# Minibinder variants against an AsnC/Lrp ligand binding domain protein

The target is the transcription regulator AsnC/Lrp ligand binding domain-containing protein from Thermoprotei.

Target sequence: MSKAGVKGYVKTNVFFTTYDEALAEEILKLIESKYKVLEKHRSRVTNDFYFVSIEGNAEDLEELLKGKVSWFKVDVLVFR

Starting binder sequence: SAERLLRKLYEAALAVPGVSEEEARNVIEIVAEETKDTDAKSKIILRFHEKFEEKLADRGDGKIIQVLKNLMNQ

The predicted pose of the binder on its target:
Amino acid sequence: MSKAGVKGYVKTNVFFTTYDEALAEEILKLIESKYKVLEKHRSRVTNDFYFVSIEGNAEDLEELLKGKVSWFKVDVLVFR
Amino acid sequence: SAERLLRKLYEAALAVPGVSEEEARNVIEIVAEETKDTDAKSKIILRFHEKFEEKLADRGDGKIIQVLKNLMNQ
Repeated sequence: MSKAGVKGYVKTNVFFTTYDEALAEEILKLIESKYKVLEKHRSRVTNDFYFVSIEGNAEDLEELLKGKVSWFKVDVLVFR
Repeated sequence: SAERLLRKLYEAALAVPGVSEEEARNVIEIVAEETKDTDAKSKIILRFHEKFEEKLADRGDGKIIQVLKNLMNQ
């Protein structure tokens, strides 16, 4: 997308918690349908904690997650 | 700062029942090395969670996850 003046790349780290496994699967599938998923993992510590690393800027996922899960965080990282 | 965050993560790991100072330090040293090129909180916390799972998973519960969530919210 924006190549001029930028010598790094962008990733988006998404975290969310839910005990609803069907909802979690739906969210992961939606993310995978829109973005290139670099990593995804379900915590072995509490099974309700999920994270996904995404290539590029996926900050619009905040609207997807809001109101659907008990907690989430979307963090866009820019690397040089 | 990344150093302050790593210190908080060390204290969080040490608070887990059955985790020794050596075990907590080992996890933090690995995380610090693997994230030395970034101050991004989410990446540091992610790597901490991965190493905690790898080395200490049987001792973790929702308390450590809640601490990670609180740190992400700060």

All structures and binding outcomes described here are computed predictions, not measurements.

## Trial 1: F52P+K69M+N73T

With F52P+K69M+N73T, predicted affinity is lower, so the starting sequence remains the working design. Originally, binder F52 rests on target V45, K69 lies against target T17 and W71, and N73 hydrogen bonds to that tryptophan. The variant cannot be placed reliably on the target. Proline may disrupt helix 3, but its effect cannot be separated from the other mutations.

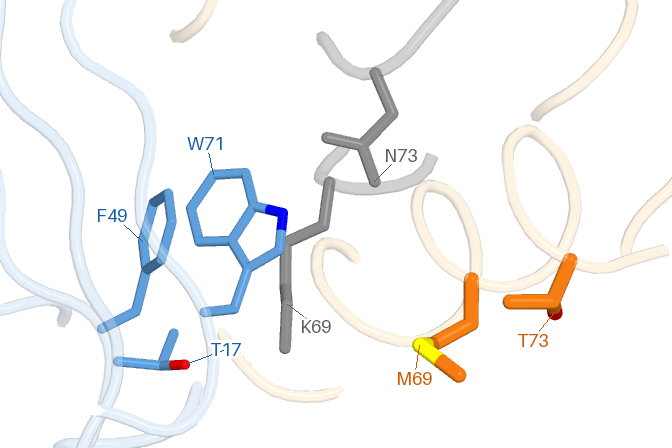
K69M and N73T overlaid on the earlier pose, with old side chains gray, new ones orange, and target T17, F49 and W71 blue. Each close-up shows one of several predicted models, with close polar atoms joined by dashes; the text follows the consensus of the predictions, so the two can differ.

## Trial 2: N73Q

N73Q alone lowers predicted affinity and is dropped. Glutamine keeps the amide that binder N73 uses to bond with target W71, but extends it by one carbon. The bond may need the shorter reach, although the new complex is too uncertain to confirm this.

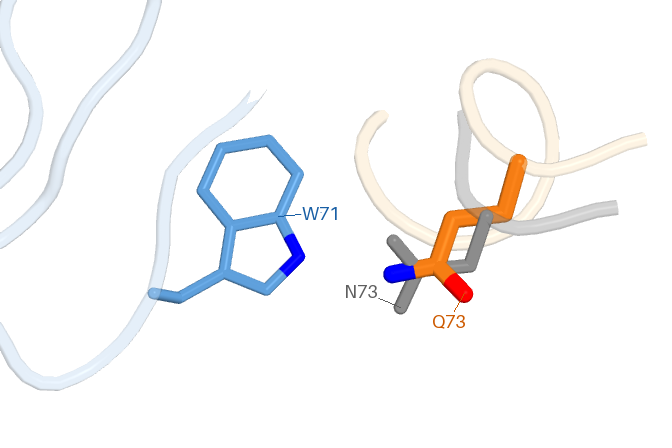
N73Q beside target W71.

## Trial 3: H49L

Predicted affinity is about the same with H49L, and histidine stays. In helix 3, binder H49 hydrogen bonds to target S43 and touches both S43 and F49. Leucine keeps only the contact with target F49, suggesting that the hydrogen bond contributes little.

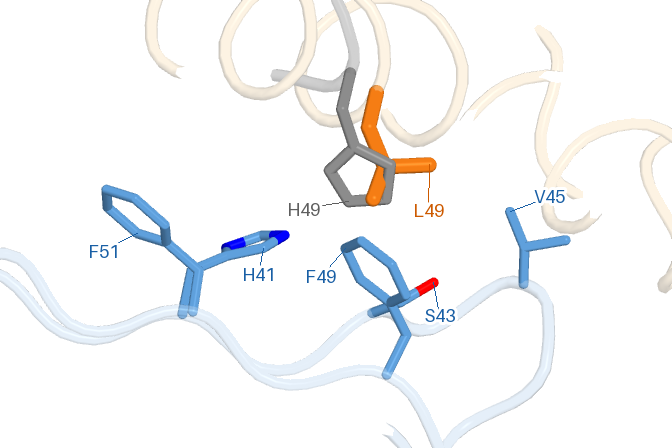
H49L among target H41, S43, V45, F49 and F51.

## Trial 4: A40S+G62Q+I65L

A40S+G62Q+I65L gives lower predicted affinity and is set aside. The binder's loop residue A40 sits against target L77. In helix 4, G62 grazes target T46, while I65 lies against target V45, T46 and F49. A polar serine might suit the leucine neighbour poorly, but no dependable binding arrangement emerges, and any of the mutations could be responsible.

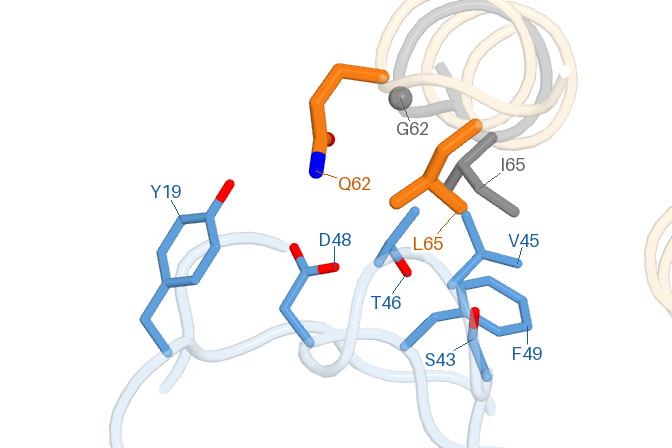
I65L and G62Q near target V45, T46, D48 and F49.

## Trial 5: M72L

M72L makes predicted affinity much higher, and this variant becomes the working design. Like methionine, leucine in helix 4 nestles against target F15 and W71, and its backbone now also hydrogen bonds to target K73. The branched, less flexible side chain probably fits this aromatic surface better and may seat the helix end more closely.

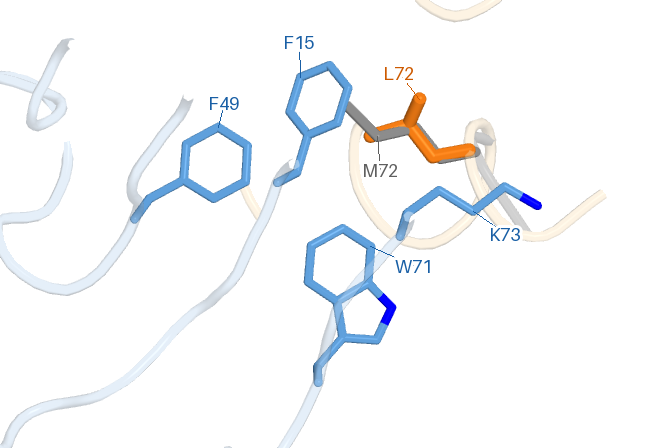
M72L with target F15, F49, W71 and K73.

## Trial 6: N26K+G60P+Q66K

Predicted affinity is much lower for N26K+G60P+Q66K, and none is kept. Binder N26 and Q66 have no lasting target contact, and loop residue G60 only brushes target V45. The variant has no trustworthy placement, so contacts do not explain the loss. One possibility is that proline forbids a loop shape that glycine allows.

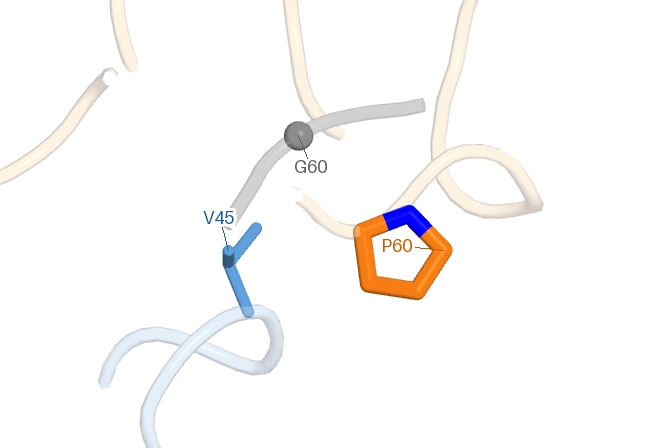
G60P next to target V45.

## Trial 7: L46A

L46A results in lower predicted affinity, so leucine stays. In the working design, L46 of helix 3 contacts target F51, whereas alanine touches both F15 and F51. Nearby contacts shift too: target S43 bonds to binder E53 instead of H49, and binder F52 leaves target V45. The smaller side chain may bury less surface and let the helix settle differently.

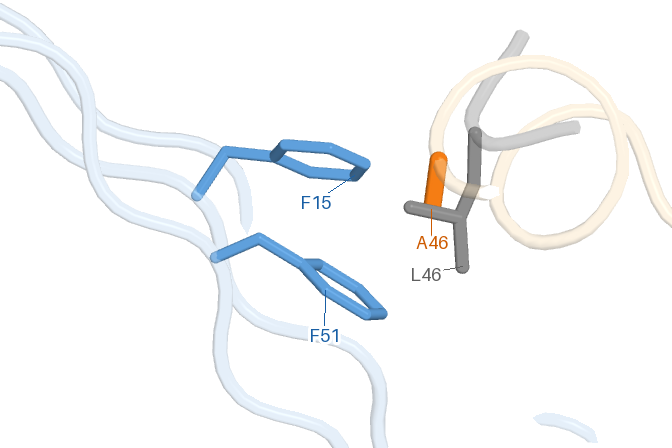
L46A facing target F15 and F51.

## Trial 8: D61V

With D61V, predicted affinity is far lower, and the mutation is discarded. This binder loop residue only skims target V45 and T46, too little to explain the loss, and the variant's position is unresolved. Aspartate often stabilizes turns and helix starts, so D61 may support the binder's own shape.

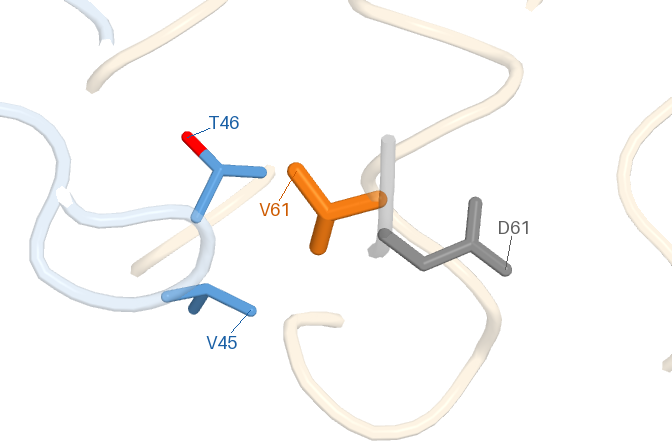
D61V near target V45 and T46.

## Trial 9: V19A+L46A+I65L

V19A+L46A+I65L has much lower predicted affinity and is not adopted. Binder position 19 makes no steady target contact in either form. A46 again touches target F15 and F51, with much the same neighbouring shifts as in trial 7. L65 keeps target T46 and F49 but loses V45, as does binder F52. Uncovering that valine may deepen the loss, though V19A could also affect the fold.

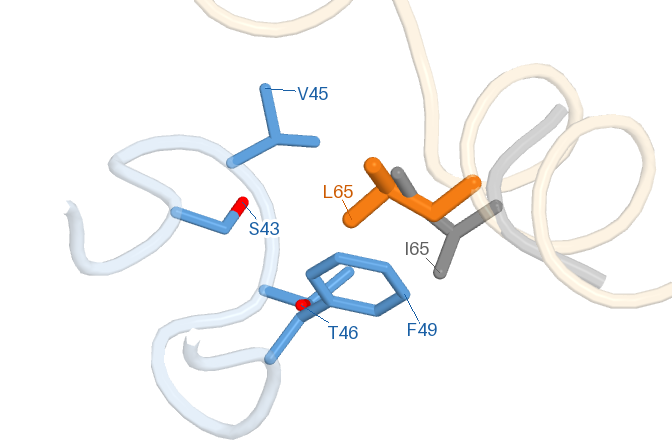
I65L with target S43, V45, T46 and F49.

## Trial 10: L46I+G62L+K69W

For L46I+G62L+K69W, predicted affinity is much lower, leaving the working design unchanged. Beforehand, binder L46 meets target F51, G62 lightly touches T46, and K69 lies along T17 and W71. The new contacts cannot be read with confidence. A bulky tryptophan could crowd target W71, or beta-branched isoleucine could sit poorly in helix 3, but neither is tested alone.

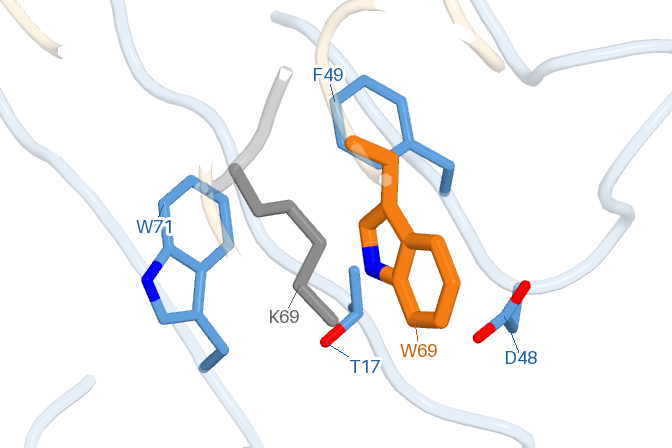
K69W among target T17, D48, F49 and W71.

## Trial 11: K43H+I65L+L72E

K43H+I65L+L72E sends predicted affinity far lower and is rejected. Binder K43 has only marginal contact with target N13 and L77, whereas I65 covers target V45, T46 and F49, and L72 covers F15 and W71. No reliable complex is obtained. Burying a charged glutamate against those aromatic rings is a plausible cost, though the other mutations may contribute.

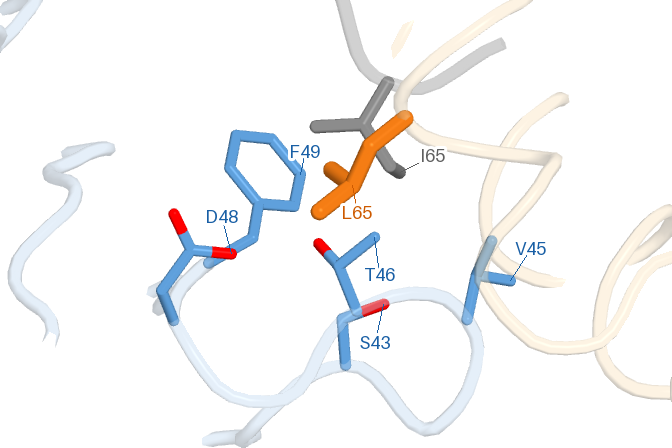
I65L overlaid on the earlier pose, near target V45, T46 and F49.

## Trial 12: E53D

Predicted affinity is lower with E53D, so glutamate stays. Both acids, in binder helix 3, hydrogen bond to target H41 and the backbone of R44, and aspartate also touches S43. Elsewhere, binder K43 now comes close to target K11. The shorter side chain may draw the helix into a position where these positive charges repel.

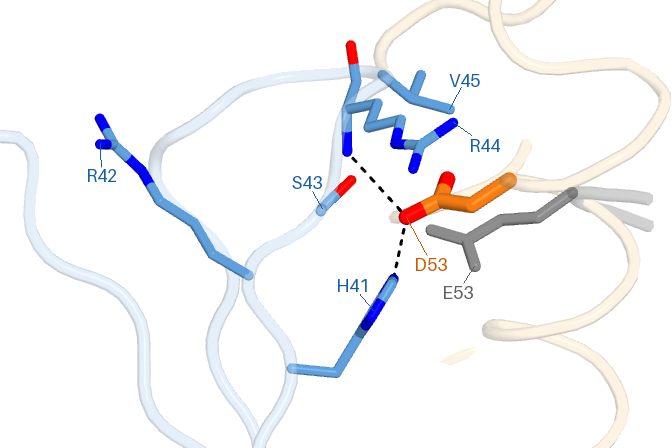
E53D along target H41, R42, S43, R44 and V45.

## Trial 13: H49F

H49F brings much lower predicted affinity and is not kept. The new ring contacts target H41 and F51 as well as S43 and F49, but cannot make histidine's hydrogen bond to S43. Binder L72 also loses its backbone bond to target K73. Since leucine gives up the S43 bond without penalty, the larger ring's bulk is the likelier problem.

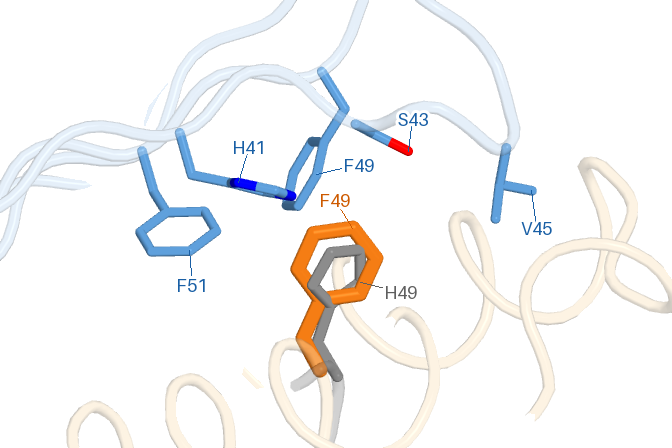
H49F surrounded by target H41, S43, V45, F49 and F51.

## Trial 14: K43E

With K43E, predicted affinity is much higher, and the mutation joins M72L in the working design. Where lysine in helix 3 hardly reaches target N13 and L77, glutamate forms a salt bridge with target K11 and a hydrogen bond with N13. Matching the target's positive charge probably explains the gain, even though binder R47 now also sits near that lysine.

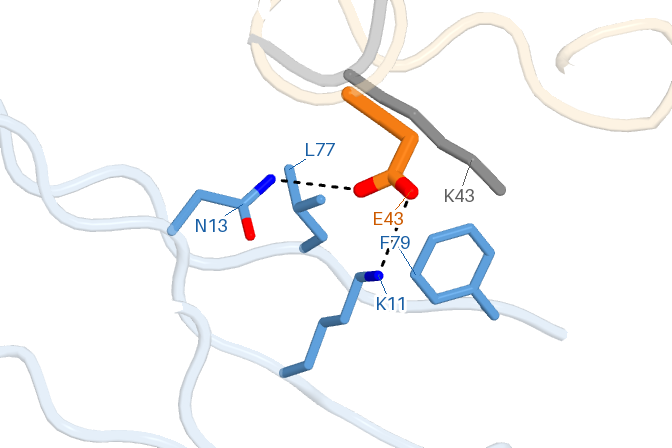
K43E with target K11, N13, L77 and F79.

## Trial 15: E43Q+H49N+L72V

E43Q+H49N+L72V leaves predicted affinity much lower and is dropped. Binder Q43 hydrogen bonds to target K11 and N13 but lacks the charge for a salt bridge. N49 trades target S43 and F49 for F51. V72 still touches target F15 and W71, and contacts K73 without the backbone bond. The lost charge and the shorter side chain at 72 may both matter, but their shares are unknown.

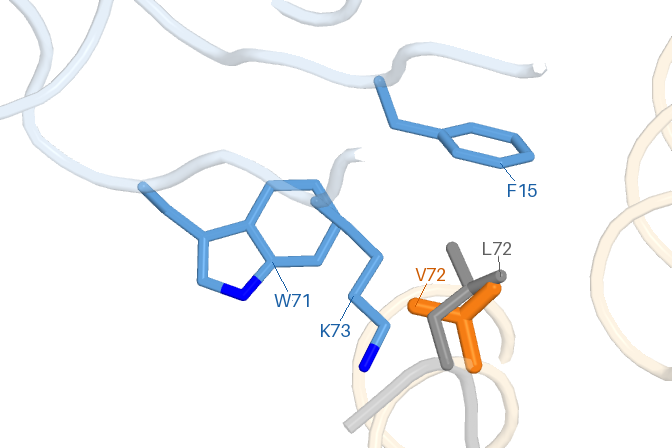
L72V beside target F15, W71 and K73.

## Trial 16: L46A+E50I+E53D

Predicted affinity is higher with L46A+E50I+E53D, and all three enter the working design. Binder E50 has no steady target contact, whereas I50 lies against target H41 and F51. A46 touches target F15 as well as F51. D53 retains the hydrogen bonds to target H41 and the R44 backbone, but not the salt bridge with R44. Binder R47 is no longer close to target K11.

L46A and E53D each lower predicted affinity alone in an earlier working design, so context appears to matter. Isoleucine may supply the hydrophobic bulk that alanine removes, and with E43 present, the lysine pairing of trial 12 cannot arise. The gain belongs to the combination.

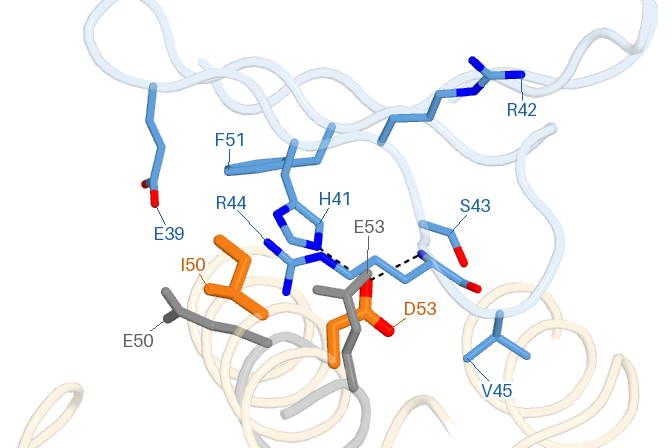
E53D and E50I near target E39, H41, R44 and F51.

## Trial 17: I65L

I65L alone leaves predicted affinity essentially unchanged, and isoleucine is retained. Both isomers cover target V45, T46 and F49 from helix 4. This suggests that leucine need not be the cause of the losses in trials 4, 9 and 11, although those backgrounds differ.

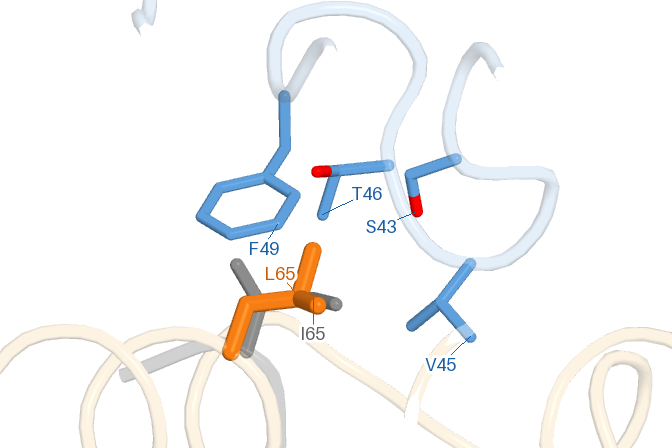
I65L against target S43, V45, T46 and F49.

## Trial 18: G62L

G62L makes little difference to predicted affinity, so glycine stays. Either binder residue only grazes target V45 and T46. The position appears to lie at the rim, where a larger side chain fits but buries little.

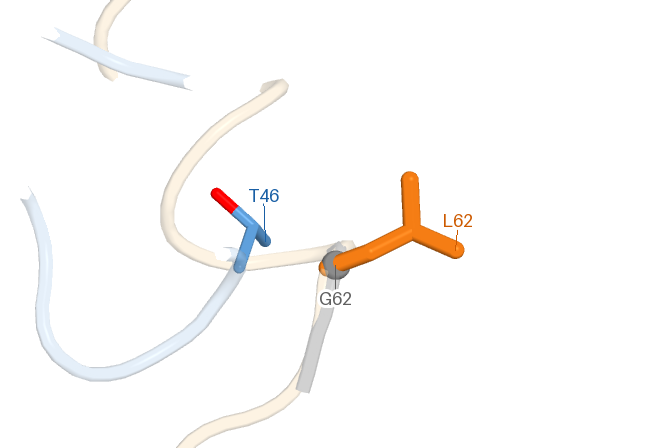
G62L beside target T46.

## Trial 19: H49N

With H49N, predicted affinity holds about level, and the working design keeps histidine. Binder H49 now touches target H41, S43 and F49, while asparagine touches only F49. As with leucine, a modest side chain that reaches this ring seems sufficient.

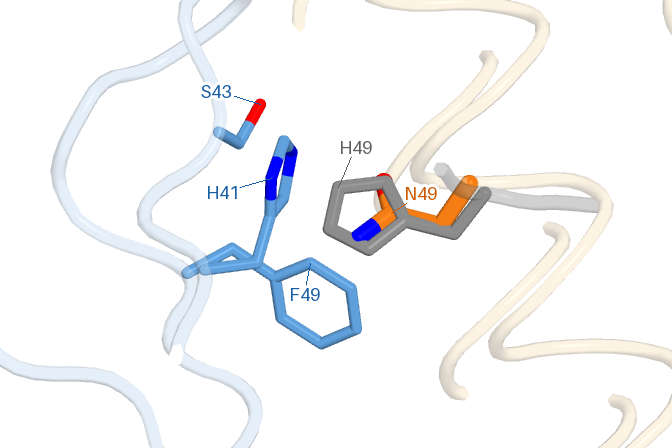
H49N with target H41, S43 and F49.

## The final design

The best design overall comes from trial 16 and carries K43E+L46A+E50I+E53D+M72L. Its predicted affinity is much higher than the starting binder's, and its interface is modelled with confidence.

Final sequence: SAERLLRKLYEAALAVPGVSEEEARNVIEIVAEETKDTDAKSEIIARFHIKFDEKLADRGDGKIIQVLKNLLNQ

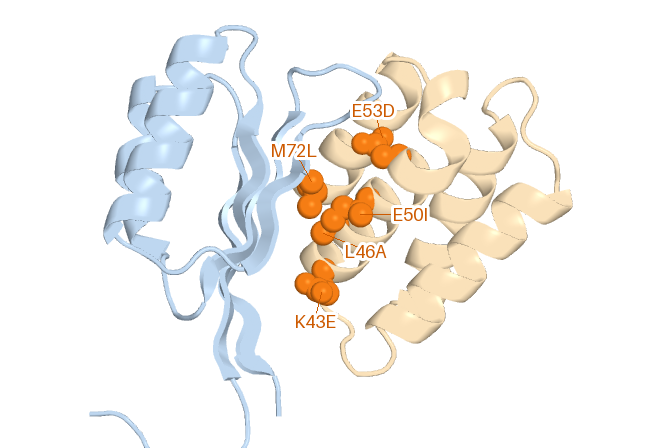
The final complex, with the target pale blue, the binder pale orange, and side chains that differ from the start as orange spheres.

## What this target wants from a binder

The predictions favor two helices, 3 and 4, laid over the target's strands and adjoining loops. The clearest preferences are leucine at binder position 72, against target F15 and W71, and glutamate at 43, paired with target K11 and N13.

Along helix 3, they favor small A46 and hydrophobic I50 over target F51, together with D53 bonding to target H41 and R44, taken as a set. Position 49 accepts histidine, leucine or asparagine against target F49. In helix 4, position 65 takes isoleucine or leucine, and 73 prefers asparagine to glutamine beside target W71. The final model also pairs binder A40 with target L77, S42 with N13 and D75, R47 with E39, F52 with V45, and K69 with F49 and W71, though none is tested alone.

The predictions argue against lysine at 43, phenylalanine at 49, valine in place of loop residue D61, and shortening 46 or 53 in isolation. On the weaker evidence of combined mutations, they also discourage proline at 52 or 60, tryptophan at 69, and a charged or smaller residue at 72.